# Changing a nanobody against the trigger factor FKBP-type domain

The target was the FKBP-type PPIase domain of trigger factor from Streptococcus equi subsp. zooepidemicus.

Target sequence: GDTVVIDFVGSVDGVEFDGGKGDNFSLELGSGQFIPGFEEQLVGAKAGDTVEVNVTFPENYQAEDLAGKAAKFVTTVHEVKAKEVP

Starting nanobody, numbered sequentially like the target: QVQLVESGGGSVQAGGSLRLSCAASGRTESLAYMAWFRQAPGKERENVAVIDIPFGHTYYAESVKGRFTISRDNAKNTVYLQMNSLKPEDTAVYYCAAGRRFEGYGRYEKNYDYWGQGTQVTVSS

This is the structural model for those sequences.
């Protein structure tokens, strides 16, 4: 799918957690690189959009204080790069 | 499609330190995890440390907690393993590994798609 360039700030129960903030991250939608459900909520977003992405960390996630927890990521889309068509 | 090259292995006296490096090249843009595993003679290969790429969250095997630190250089797609207070039981071939999917959960060998050839670490008493 398309590649988005995003900033994100993640929180659990309104509290930001270590590692939950990213700036200018390039994410190919559909890649599976991020928490399941994250990428789907950015489909159709446009440059300048801010999207509240709601996901749940996997129950077996290595950061035990986040495992199985619902998280909200306030995500800003800077750029949308369409997948090149041959 | 992804090549992993380990470096920094060698011989050291017990109590010493080594820093391993793993440089990733090729199609690295969608990697979700990088990790270090090790295999001692006659033993199964075991996970040592994991770092996820999106958030930088880490995991350490109980046997190395407090002594080893995994870290990543975002600009170079390079992962490091700082090994302090080394013990003879840390002697092993150390492998770098990378996986593509976040939900694959990074502690398990089967979830890694790409592997380096390994670097020997020998700790003498």
């Amino acid at each position: 799918g398309d590649t988005v360039v995003i900033d994100f700030v993640g929180s659990v129960d309104g509290v930001e957690f270590d590692g939950g903030k990213g700036d200018n991250f390039s994410l190919e939608l559909g890649s599976g690189q991020f928490i399941p459900g994250f990428e789907e909520q950015l489909v159709g977003a446009k440059a300048g959009d801010t999207v509240e992405v709601n996901v749940t960390f996997p129950e077996n996630y290595q950061a035990e204080d986040l495992a199985g927890k619902a998280a909200k990521f306030v995500t800003t889309v800077h750029e949308v790069k369409a997948k090149e068509v041959p | 499609q992804v090549q992993l090259v380990e470096s920094g292995g060698g011989s050291v006296q017990a109590g010493g330190s080594l820093r391993l490096s793993c440089a990733a090249s090729g199609r690295t843009e969608s990697l979700a995890y990088m990790a270090w595993f090790r295999q001692a003679p006659g033993k199964e290969r075991e996970n040592v440390a994991v770092i996820d790429i999106p958030f930088g969250h880490t995991y350490y095997a109980e046997s190395v907690k407090g002594r080893f630190t995994i870290s990543r250089d975002n600009a170079k797609n390079t992962v490091y393993l700082q090994m302090n207070s080394l013990k003879p039981e840390d002697t092993a071939v150390y492998y770098c590994a990378a996986g593509r999917r976040f939900e694959g959960y990074g502690r398990y060998e089967k979830n890694y798609d790409y592997w380096g050839q390994g670097t020997q670490v020998t700790v003498s008493s």

All structures and effects described here were predicted by computer, and none was checked by experiment.

## 1. Leu31Val/Ala32His

Leu31Val/Ala32His, in the binder's CDR1, was predicted to impair binding severely relative to the start. Leu31 had hydrogen-bonded through its backbone to the target's Gln33, and Ala32 had rested against the same residue. Histidine may have been too bulky there, but the variant could not be placed reliably, leaving the cause uncertain.

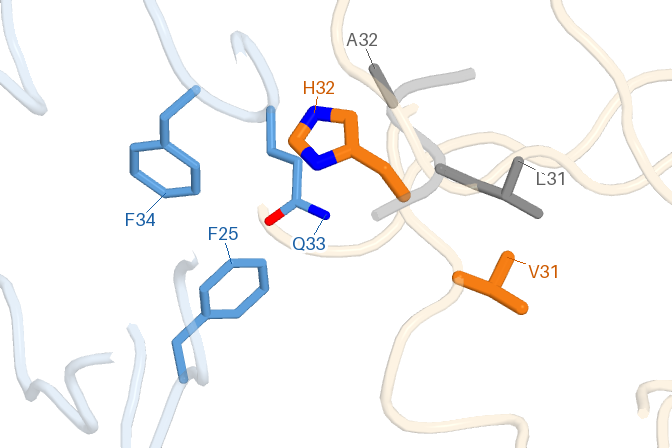
Ala32His and Leu31Val beside target Phe25, Gln33 and Phe34, with old side chains gray, new ones orange and target residues blue. Throughout, dashed lines are the polar contacts of just the one model drawn; the description keeps to bonds found in a majority of the models.

## 2. Arg101Pro/Phe102Tyr

The CDR3 pair Arg101Pro/Phe102Tyr was predicted to impair binding. Arg101 had only grazed the target, whereas Phe102 had made a backbone hydrogen bond with target Gly32 and lain against Gln33, Phe34, Ile35, Pro58 and Tyr61. No dependable pose emerged. Proline could have strained the loop, or tyrosine's hydroxyl could have suited this largely nonpolar patch poorly.

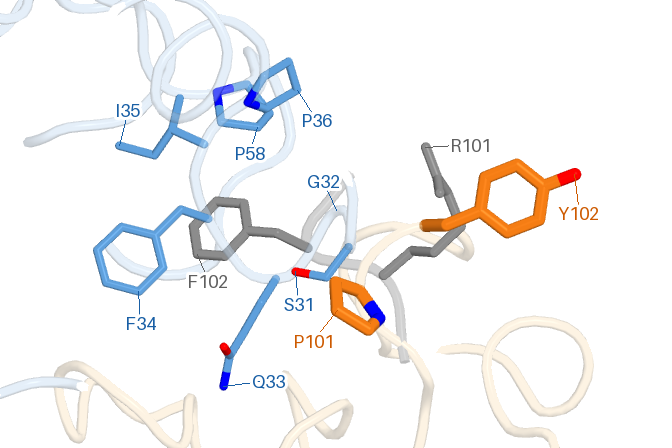
Phe102Tyr and Arg101Pro, overlaid on the earlier pose, near target Gly32, Phe34, Ile35 and Pro58.

## 3. Ala32Pro/Asp52Tyr/Phe102Leu/Tyr105Asn

Modelled binding was greatly impaired by Ala32Pro/Asp52Tyr/Phe102Leu/Tyr105Asn. In CDR2, Asp52 had hydrogen-bonded to the target's Tyr61 and Gln62, while Tyr105 in CDR3 had leaned on target Asn60 and Tyr61. The changes altered contacts in every CDR, including the Phe102 ring, and without a credible pose none could be singled out.

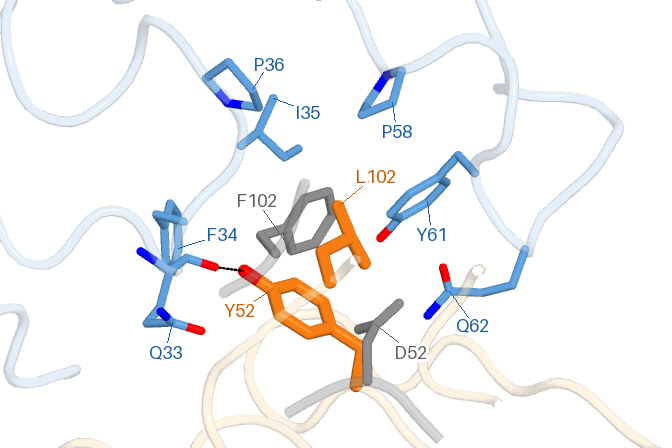
Phe102Leu and Asp52Tyr with target Phe34, Ile35, Pro58, Tyr61 and Gln62.

## 4. Leu31Gln/Asp52Ile/Thr58Gln/Tyr105Trp

Leu31Gln/Asp52Ile/Thr58Gln/Tyr105Trp was also predicted to impair binding sharply. Isoleucine could not supply Asp52's side-chain hydrogen bonds, and tryptophan needed more room than Tyr105 beside the target's Asn60 and Tyr61. Binder Thr58 had scarcely reached target Gln62. The new arrangement was too uncertain to interpret, so the starting design remained the running best.

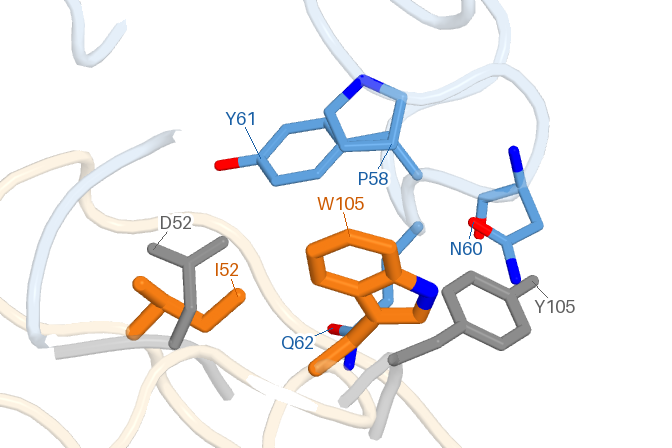
Tyr105Trp and Asp52Ile near target Pro58, Asn60, Tyr61 and Gln62.

## 5. Tyr33Glu/Pro54Ile

Tyr33Glu/Pro54Ile was predicted to improve binding, and both changes entered the running best. In CDR2, Ile54 kept proline's contacts with the target's Gln33 and Phe34 and also reached Phe25, suggesting that its branched hydrocarbon covered this aromatic patch more fully. In CDR1, Tyr33 had brushed target Tyr61 and Gln62, while Glu33 made no lasting contact.

CDR3 also shifted its contacts. Arg101 gained a hydrogen bond to the backbone of target Ser31, and Gly104 paired backbone to backbone with target Gln62. Packing was lost between Asp52 and target Tyr61, Phe102 and target Gln33, and Glu103 and target Pro36. Neither change could be credited alone.

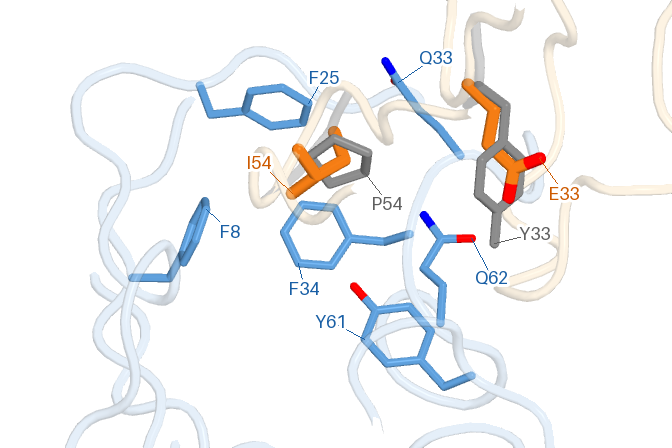
Pro54Ile and Tyr33Glu with target Phe25, Gln33, Phe34, Tyr61 and Gln62.

## 6. Glu29Leu/His57Val/Glu103Arg/Tyr105Leu

Against this new running best, Glu29Leu/His57Val/Glu103Arg/Tyr105Leu was predicted to impair binding heavily. His57 in CDR2 had packed against the target's Phe17, Tyr61 and Ala63 and hydrogen-bonded to Tyr61 and the Asp18 backbone. Valine, lacking a polar ring, merely touched target Tyr61 and Leu66, a plausible source of the loss. The binder's Phe55 also lost target Gly19 and Phe57. Leu29 kept a backbone bond to target Gln33, Arg103 found no steady partner, and Leu105 traded target Asn60 for Tyr61 and Gln62.

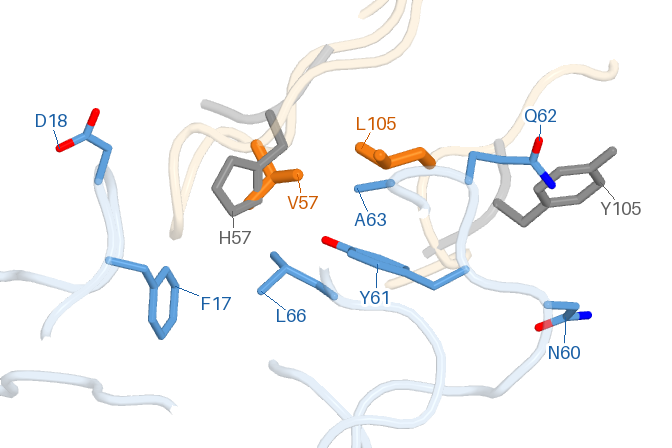
His57Val and Tyr105Leu among target Phe17, Asp18, Asn60, Tyr61, Gln62 and Leu66.

## 7. Ile54Tyr/Phe55Asp

A large impairment of binding was predicted for Ile54Tyr/Phe55Asp. Phe55 had occupied a pocket lined by the target's Phe17, Gly19, Phe34, Ile35, Phe57 and Phe73. Aspartate would bring a charge into that oily space while filling less of it, and tyrosine might crowd the neighboring Ile54 site. Both explanations were inferences, since the complex could not be modelled with confidence.

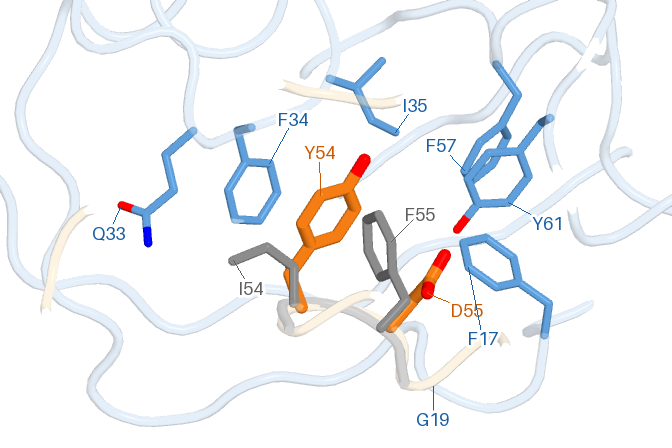
Phe55Asp and Ile54Tyr, superimposed on the earlier pose, with target Phe17, Gly19, Phe34, Ile35 and Phe57.

## 8. Ser30Thr/Asp52Gln/Phe102Ser/Tyr105Phe

Ser30Thr/Asp52Gln/Phe102Ser/Tyr105Phe was predicted to impair binding. Ser102 kept the backbone bond to the target's Gly32 and added a bond to the Gln33 backbone, but gave up the ring's packing against Phe34, Ile35, Pro36, Pro58 and Tyr61. Phe105 covered part of that surface, apparently without compensating. Gln52 lost aspartate's hydrogen bonds, Phe55 lost target Phe57, and Gly104 lost its bond to target Gln62. Thr30 stayed peripheral.

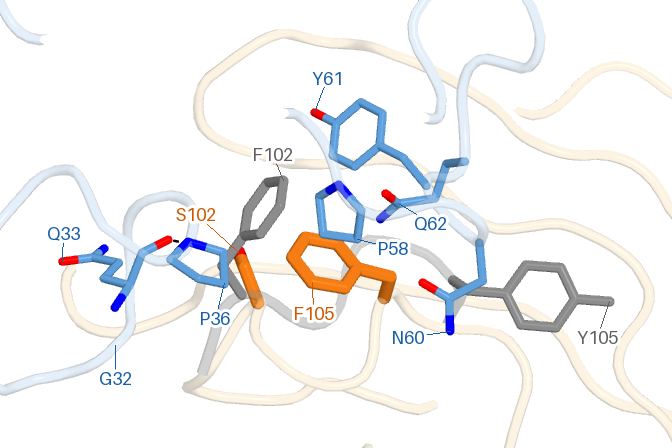
Phe102Ser and Tyr105Phe beside target Gly32, Gln33, Pro36, Pro58 and Tyr61.

## 9. Ser30Gly/Tyr59Ser/Arg100Glu/Gly104Ser

With Ser30Gly/Tyr59Ser/Arg100Glu/Gly104Ser, computed binding was impaired. Ser59 added a hydrogen bond to the target's Gln62, where tyrosine had only packed. Ser104 exchanged glycine's backbone bond with that residue for contacts with target Pro58 and Asn60, including a hydrogen bond to the latter. Asp52 lost its bond to target Tyr61, and binder positions 30 and 100 remained marginal. These trades did not clearly explain the result.

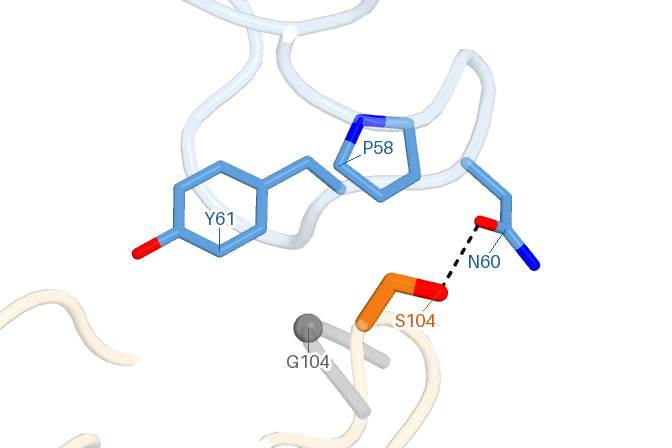
Gly104Ser next to target Pro58, Asn60 and Tyr61.

## 10. Ser30Thr/Ala32Val/Phe55Asp/Tyr59Trp

Ser30Thr/Ala32Val/Phe55Asp/Tyr59Trp was expected to impair binding greatly. No trustworthy pose was found. As in design 7, aspartate replaced the ring in the target's aromatic pocket, making it the leading suspect. Larger side chains at binder position 32, against target Gln33, and position 59, against target Gln62, could also have contributed.

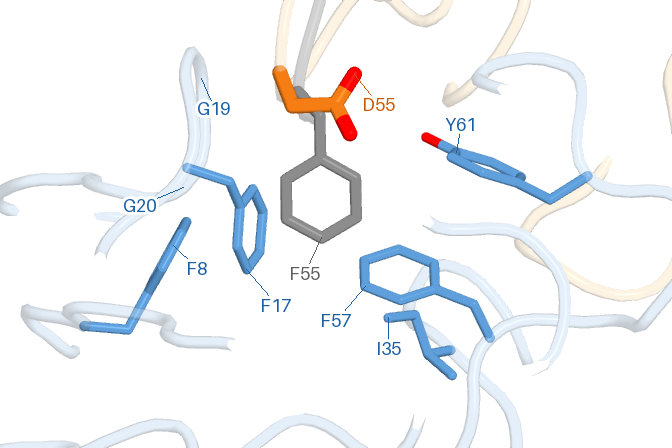
Phe55Asp, laid onto the earlier pose, among target Phe8, Phe17, Ile35, Phe57 and Tyr61.

## 11. His57Gly/Phe102Tyr/Gly104His/Tyr105Phe

The model predicted that His57Gly/Phe102Tyr/Gly104His/Tyr105Phe would strongly impair binding. Glycine removed the ring linking CDR2 to the target's Asp18 and Tyr61. In CDR3, histidine added bulk where Gly104 had approached the backbone of target Gln62, and Tyr102 brought a hydroxyl to a mostly nonpolar site. The binder's placement was unresolved, so these effects could not be separated.

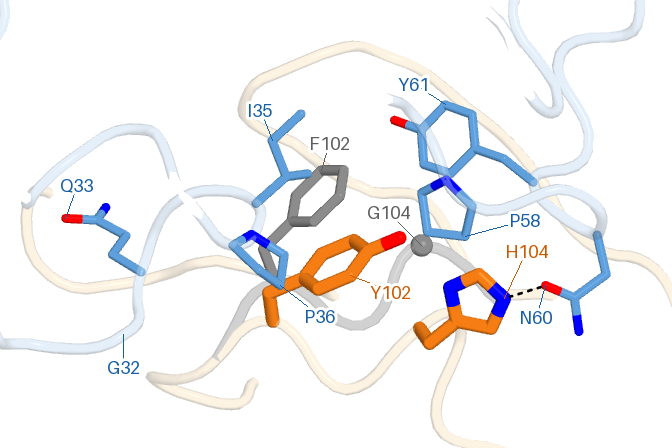
Phe102Tyr and Gly104His near target Gly32, Ile35, Pro58, Asn60 and Tyr61.

## 12. Glu29Tyr/Leu31Glu/Asp52Gly/Tyr59Asp

Glu29Tyr/Leu31Glu/Asp52Gly/Tyr59Asp was predicted to impair binding by a wide margin. Tyr29 lost the backbone bond to the target's Gln33, although Glu31 kept its own. Gly52 made no stable contact, Asp59 still touched target Gln62, and Arg101 lost its bond to target Ser31. Besides these lost bonds, the added negative charge may have been unfavorable against an acidic target.

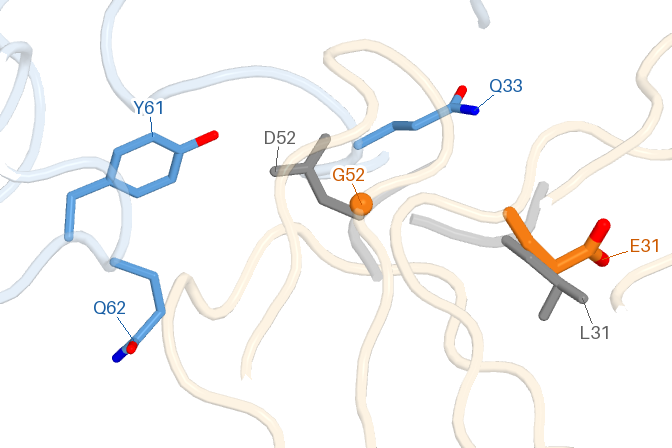
Leu31Glu and Asp52Gly with target Gln33, Tyr61 and Gln62.

## 13. Ser30Lys/Tyr59Trp

Predicted binding was impaired by Ser30Lys/Tyr59Trp. Locally little changed: Lys30 skimmed the target's Ser31 and Gln33, and Trp59 lay against Gln62 as tyrosine had. Farther away, Phe102 lost its backbone bond to target Gly32 and its contact with Phe34, while Arg101 switched its hydrogen bond from target Ser31 to Gln33. This disturbance of CDR3 may have outweighed new packing by Asp52 and His57.

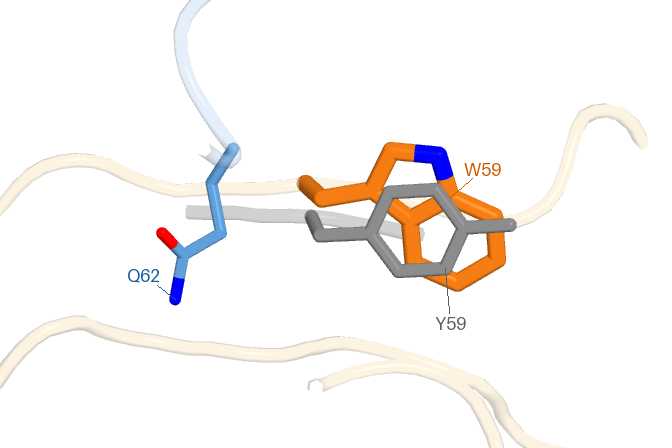
Tyr59Trp beside target Gln62.

## 14. Asp52Ser/Phe55Arg/His57Asn/Phe102Leu

For Asp52Ser/Phe55Arg/His57Asn/Phe102Leu, the prediction was severely impaired binding. The rings of Phe55, His57 and Phe102, which had all packed extensively against the target, disappeared together. Arginine probably suited the aromatic pocket poorly, as aspartate had despite its opposite charge, but there was no reliable pose to confirm this.

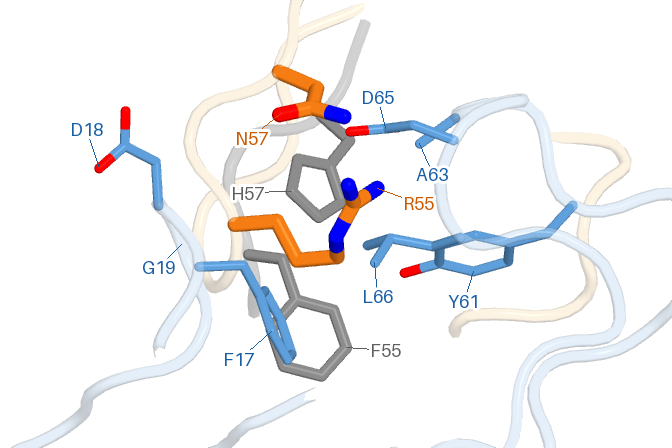
Phe55Arg and His57Asn near target Phe17, Asp18, Gly19, Tyr61 and Leu66.

## 15. Ser30Asn/Asp52Asn/Tyr59Arg/Tyr105Leu

Ser30Asn/Asp52Asn/Tyr59Arg/Tyr105Leu was predicted to improve binding and became the running best, adding these changes to Glu33 and Ile54. Leu105 packed against the target's Tyr61, whereas tyrosine had contacted Asn60, and His57 gained contact with target Glu64. Asn30, Asn52 and Arg59 made only glancing contacts. Position 52's hydrogen bonds were lost, as were Gly104's bond to target Gln62 and Phe55's contact with target Phe57.

The contacts therefore explained little of the gain. Removing an acid and adding a base may have favored the acidic target, although no change was isolated. Leu105 had also appeared in design 6, so it did not guarantee improvement.

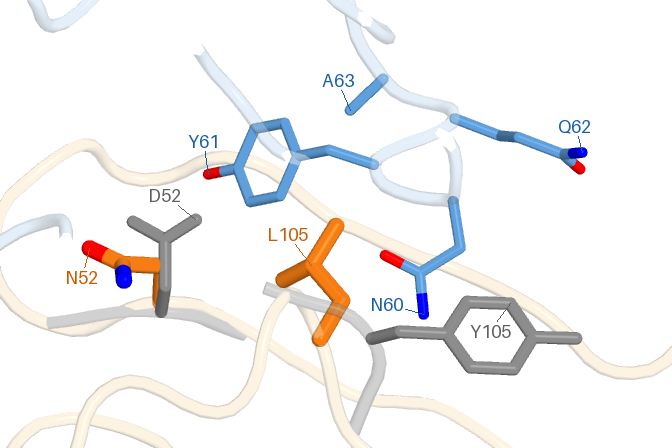
Tyr105Leu and Asp52Asn beside target Asn60, Tyr61, Gln62 and Ala63.

## 16. Leu31Val/Phe102Tyr

Compared with design 15, Leu31Val/Phe102Tyr was predicted to impair binding markedly. Val31 retained the backbone bond to the target's Gln33. Tyr102 kept most of phenylalanine's contacts but hydrogen-bonded to target Tyr61 instead of packing against it, and His57 shifted from target Ala63 and Glu64 toward Phe57 and Leu66. The hydroxyl may have disturbed the fit, though both changes had appeared in earlier impaired designs and either could have been responsible.

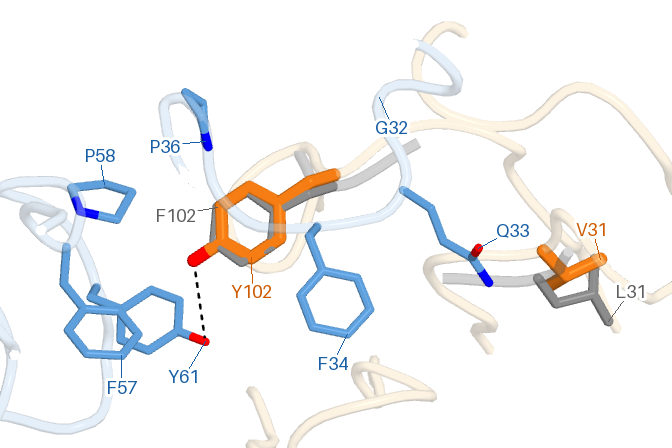
Phe102Tyr and Leu31Val with target Gly32, Gln33, Phe34, Pro58 and Tyr61.

## 17. Ile54Phe/His57Arg

Ile54Phe/His57Arg was predicted to impair binding drastically. Arginine can donate hydrogen bonds, but its long chain may not have reproduced histidine's compact fit among the target's Phe17, Asp18 and Tyr61. Phenylalanine meanwhile enlarged the side chain facing target Phe25 and Phe34. The modelling did not settle on a convincing complex.

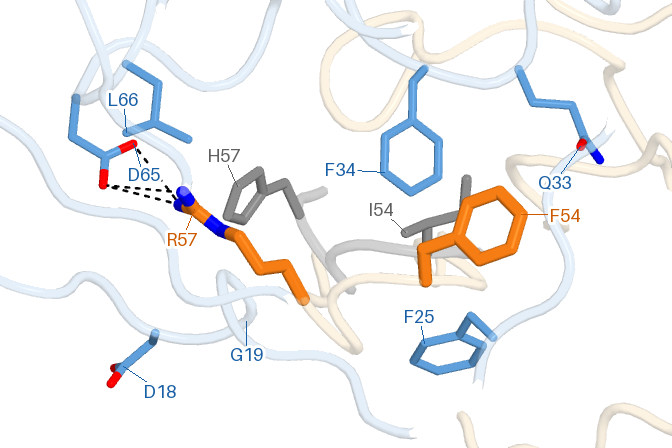
His57Arg and Ile54Phe near target Asp18, Gly19, Phe25, Phe34 and Leu66.

## 18. Glu29Leu/Ile54Phe

Glu29Leu/Ile54Phe, too, was predicted to impair binding. Leu29 preserved the backbone bond to the target's Gln33, and Phe54 touched the same target residues as isoleucine: Phe25, Gln33 and Phe34. The unchanged contacts offered no explanation. A flat ring may have fitted less well than a branched chain, or losing Glu29 may have mattered.

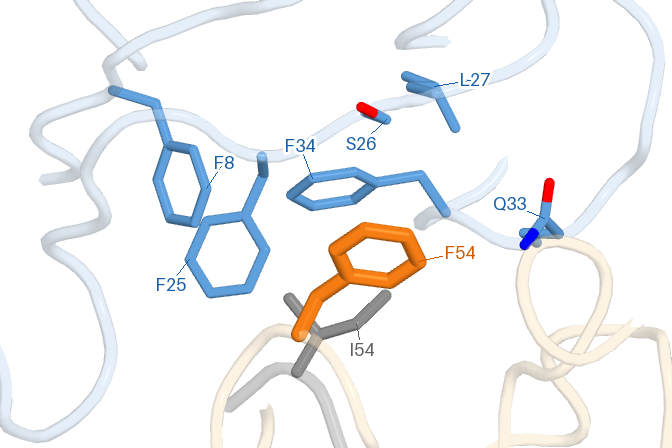
Ile54Phe among target Phe8, Phe25, Leu27, Gln33 and Phe34.

## The resulting nanobody and what the predictions favored

Design 15 was the best overall, carrying Ser30Asn/Tyr33Glu/Asp52Asn/Pro54Ile/Tyr59Arg/Tyr105Leu. It was predicted to improve binding greatly over the start, with moderate confidence in its modelled interface.

Final sequence: QVQLVESGGGSVQAGGSLRLSCAASGRTENLAEMAWFRQAPGKERENVAVINIIFGHTRYAESVKGRFTISRDNAKNTVYLQMNSLKPEDTAVYYCAAGRRFEGLGRYEKNYDYWGQGTQVTVSS

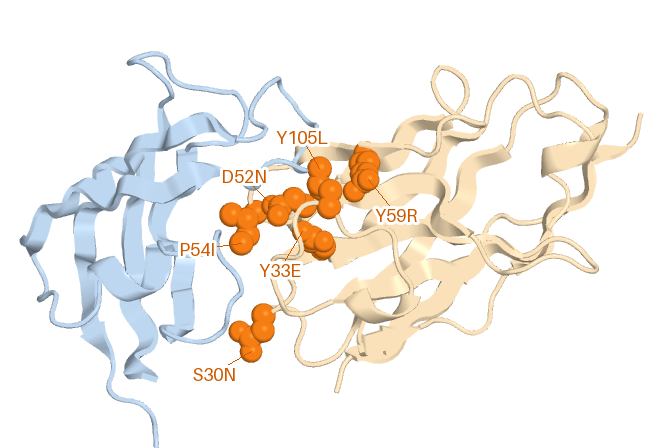
The whole final complex, with the target pale blue, the binder pale orange and side chains that differ from the start as orange spheres.

The predictions favored keeping the binder's Phe55, His57 and Phe102. Phe55 supplied a nonpolar ring at the aromatic pocket, although its final packing was limited to target Gly19 and Phe73. His57 combined packing with hydrogen bonds to target Asp18 and Tyr61. Phe102 covered target Phe34, Ile35, Pro36, Pro58 and Tyr61 while its backbone bonded to Gly32. Every design that replaced any of these was predicted to bind less well, though always with other changes present.

Around this core, the favored binder had branched aliphatic side chains at position 54, facing target Phe25 and Phe34, and position 105, facing target Tyr61. It kept a small Ala32 and the backbone bonds from Glu29 and Leu31 to target Gln33, along with Arg101's bond to target Ser31. Neutral Asn52 and basic Arg59 were accommodated with little direct contact.

The predictions argued against a charge at binder position 55, an aromatic ring at 54, removal of the imidazole at 57, and a smaller or hydroxyl-bearing side chain at 102. They also gave no support to adding hydrogen bonds at the expense of the nonpolar packing at the center of the interface.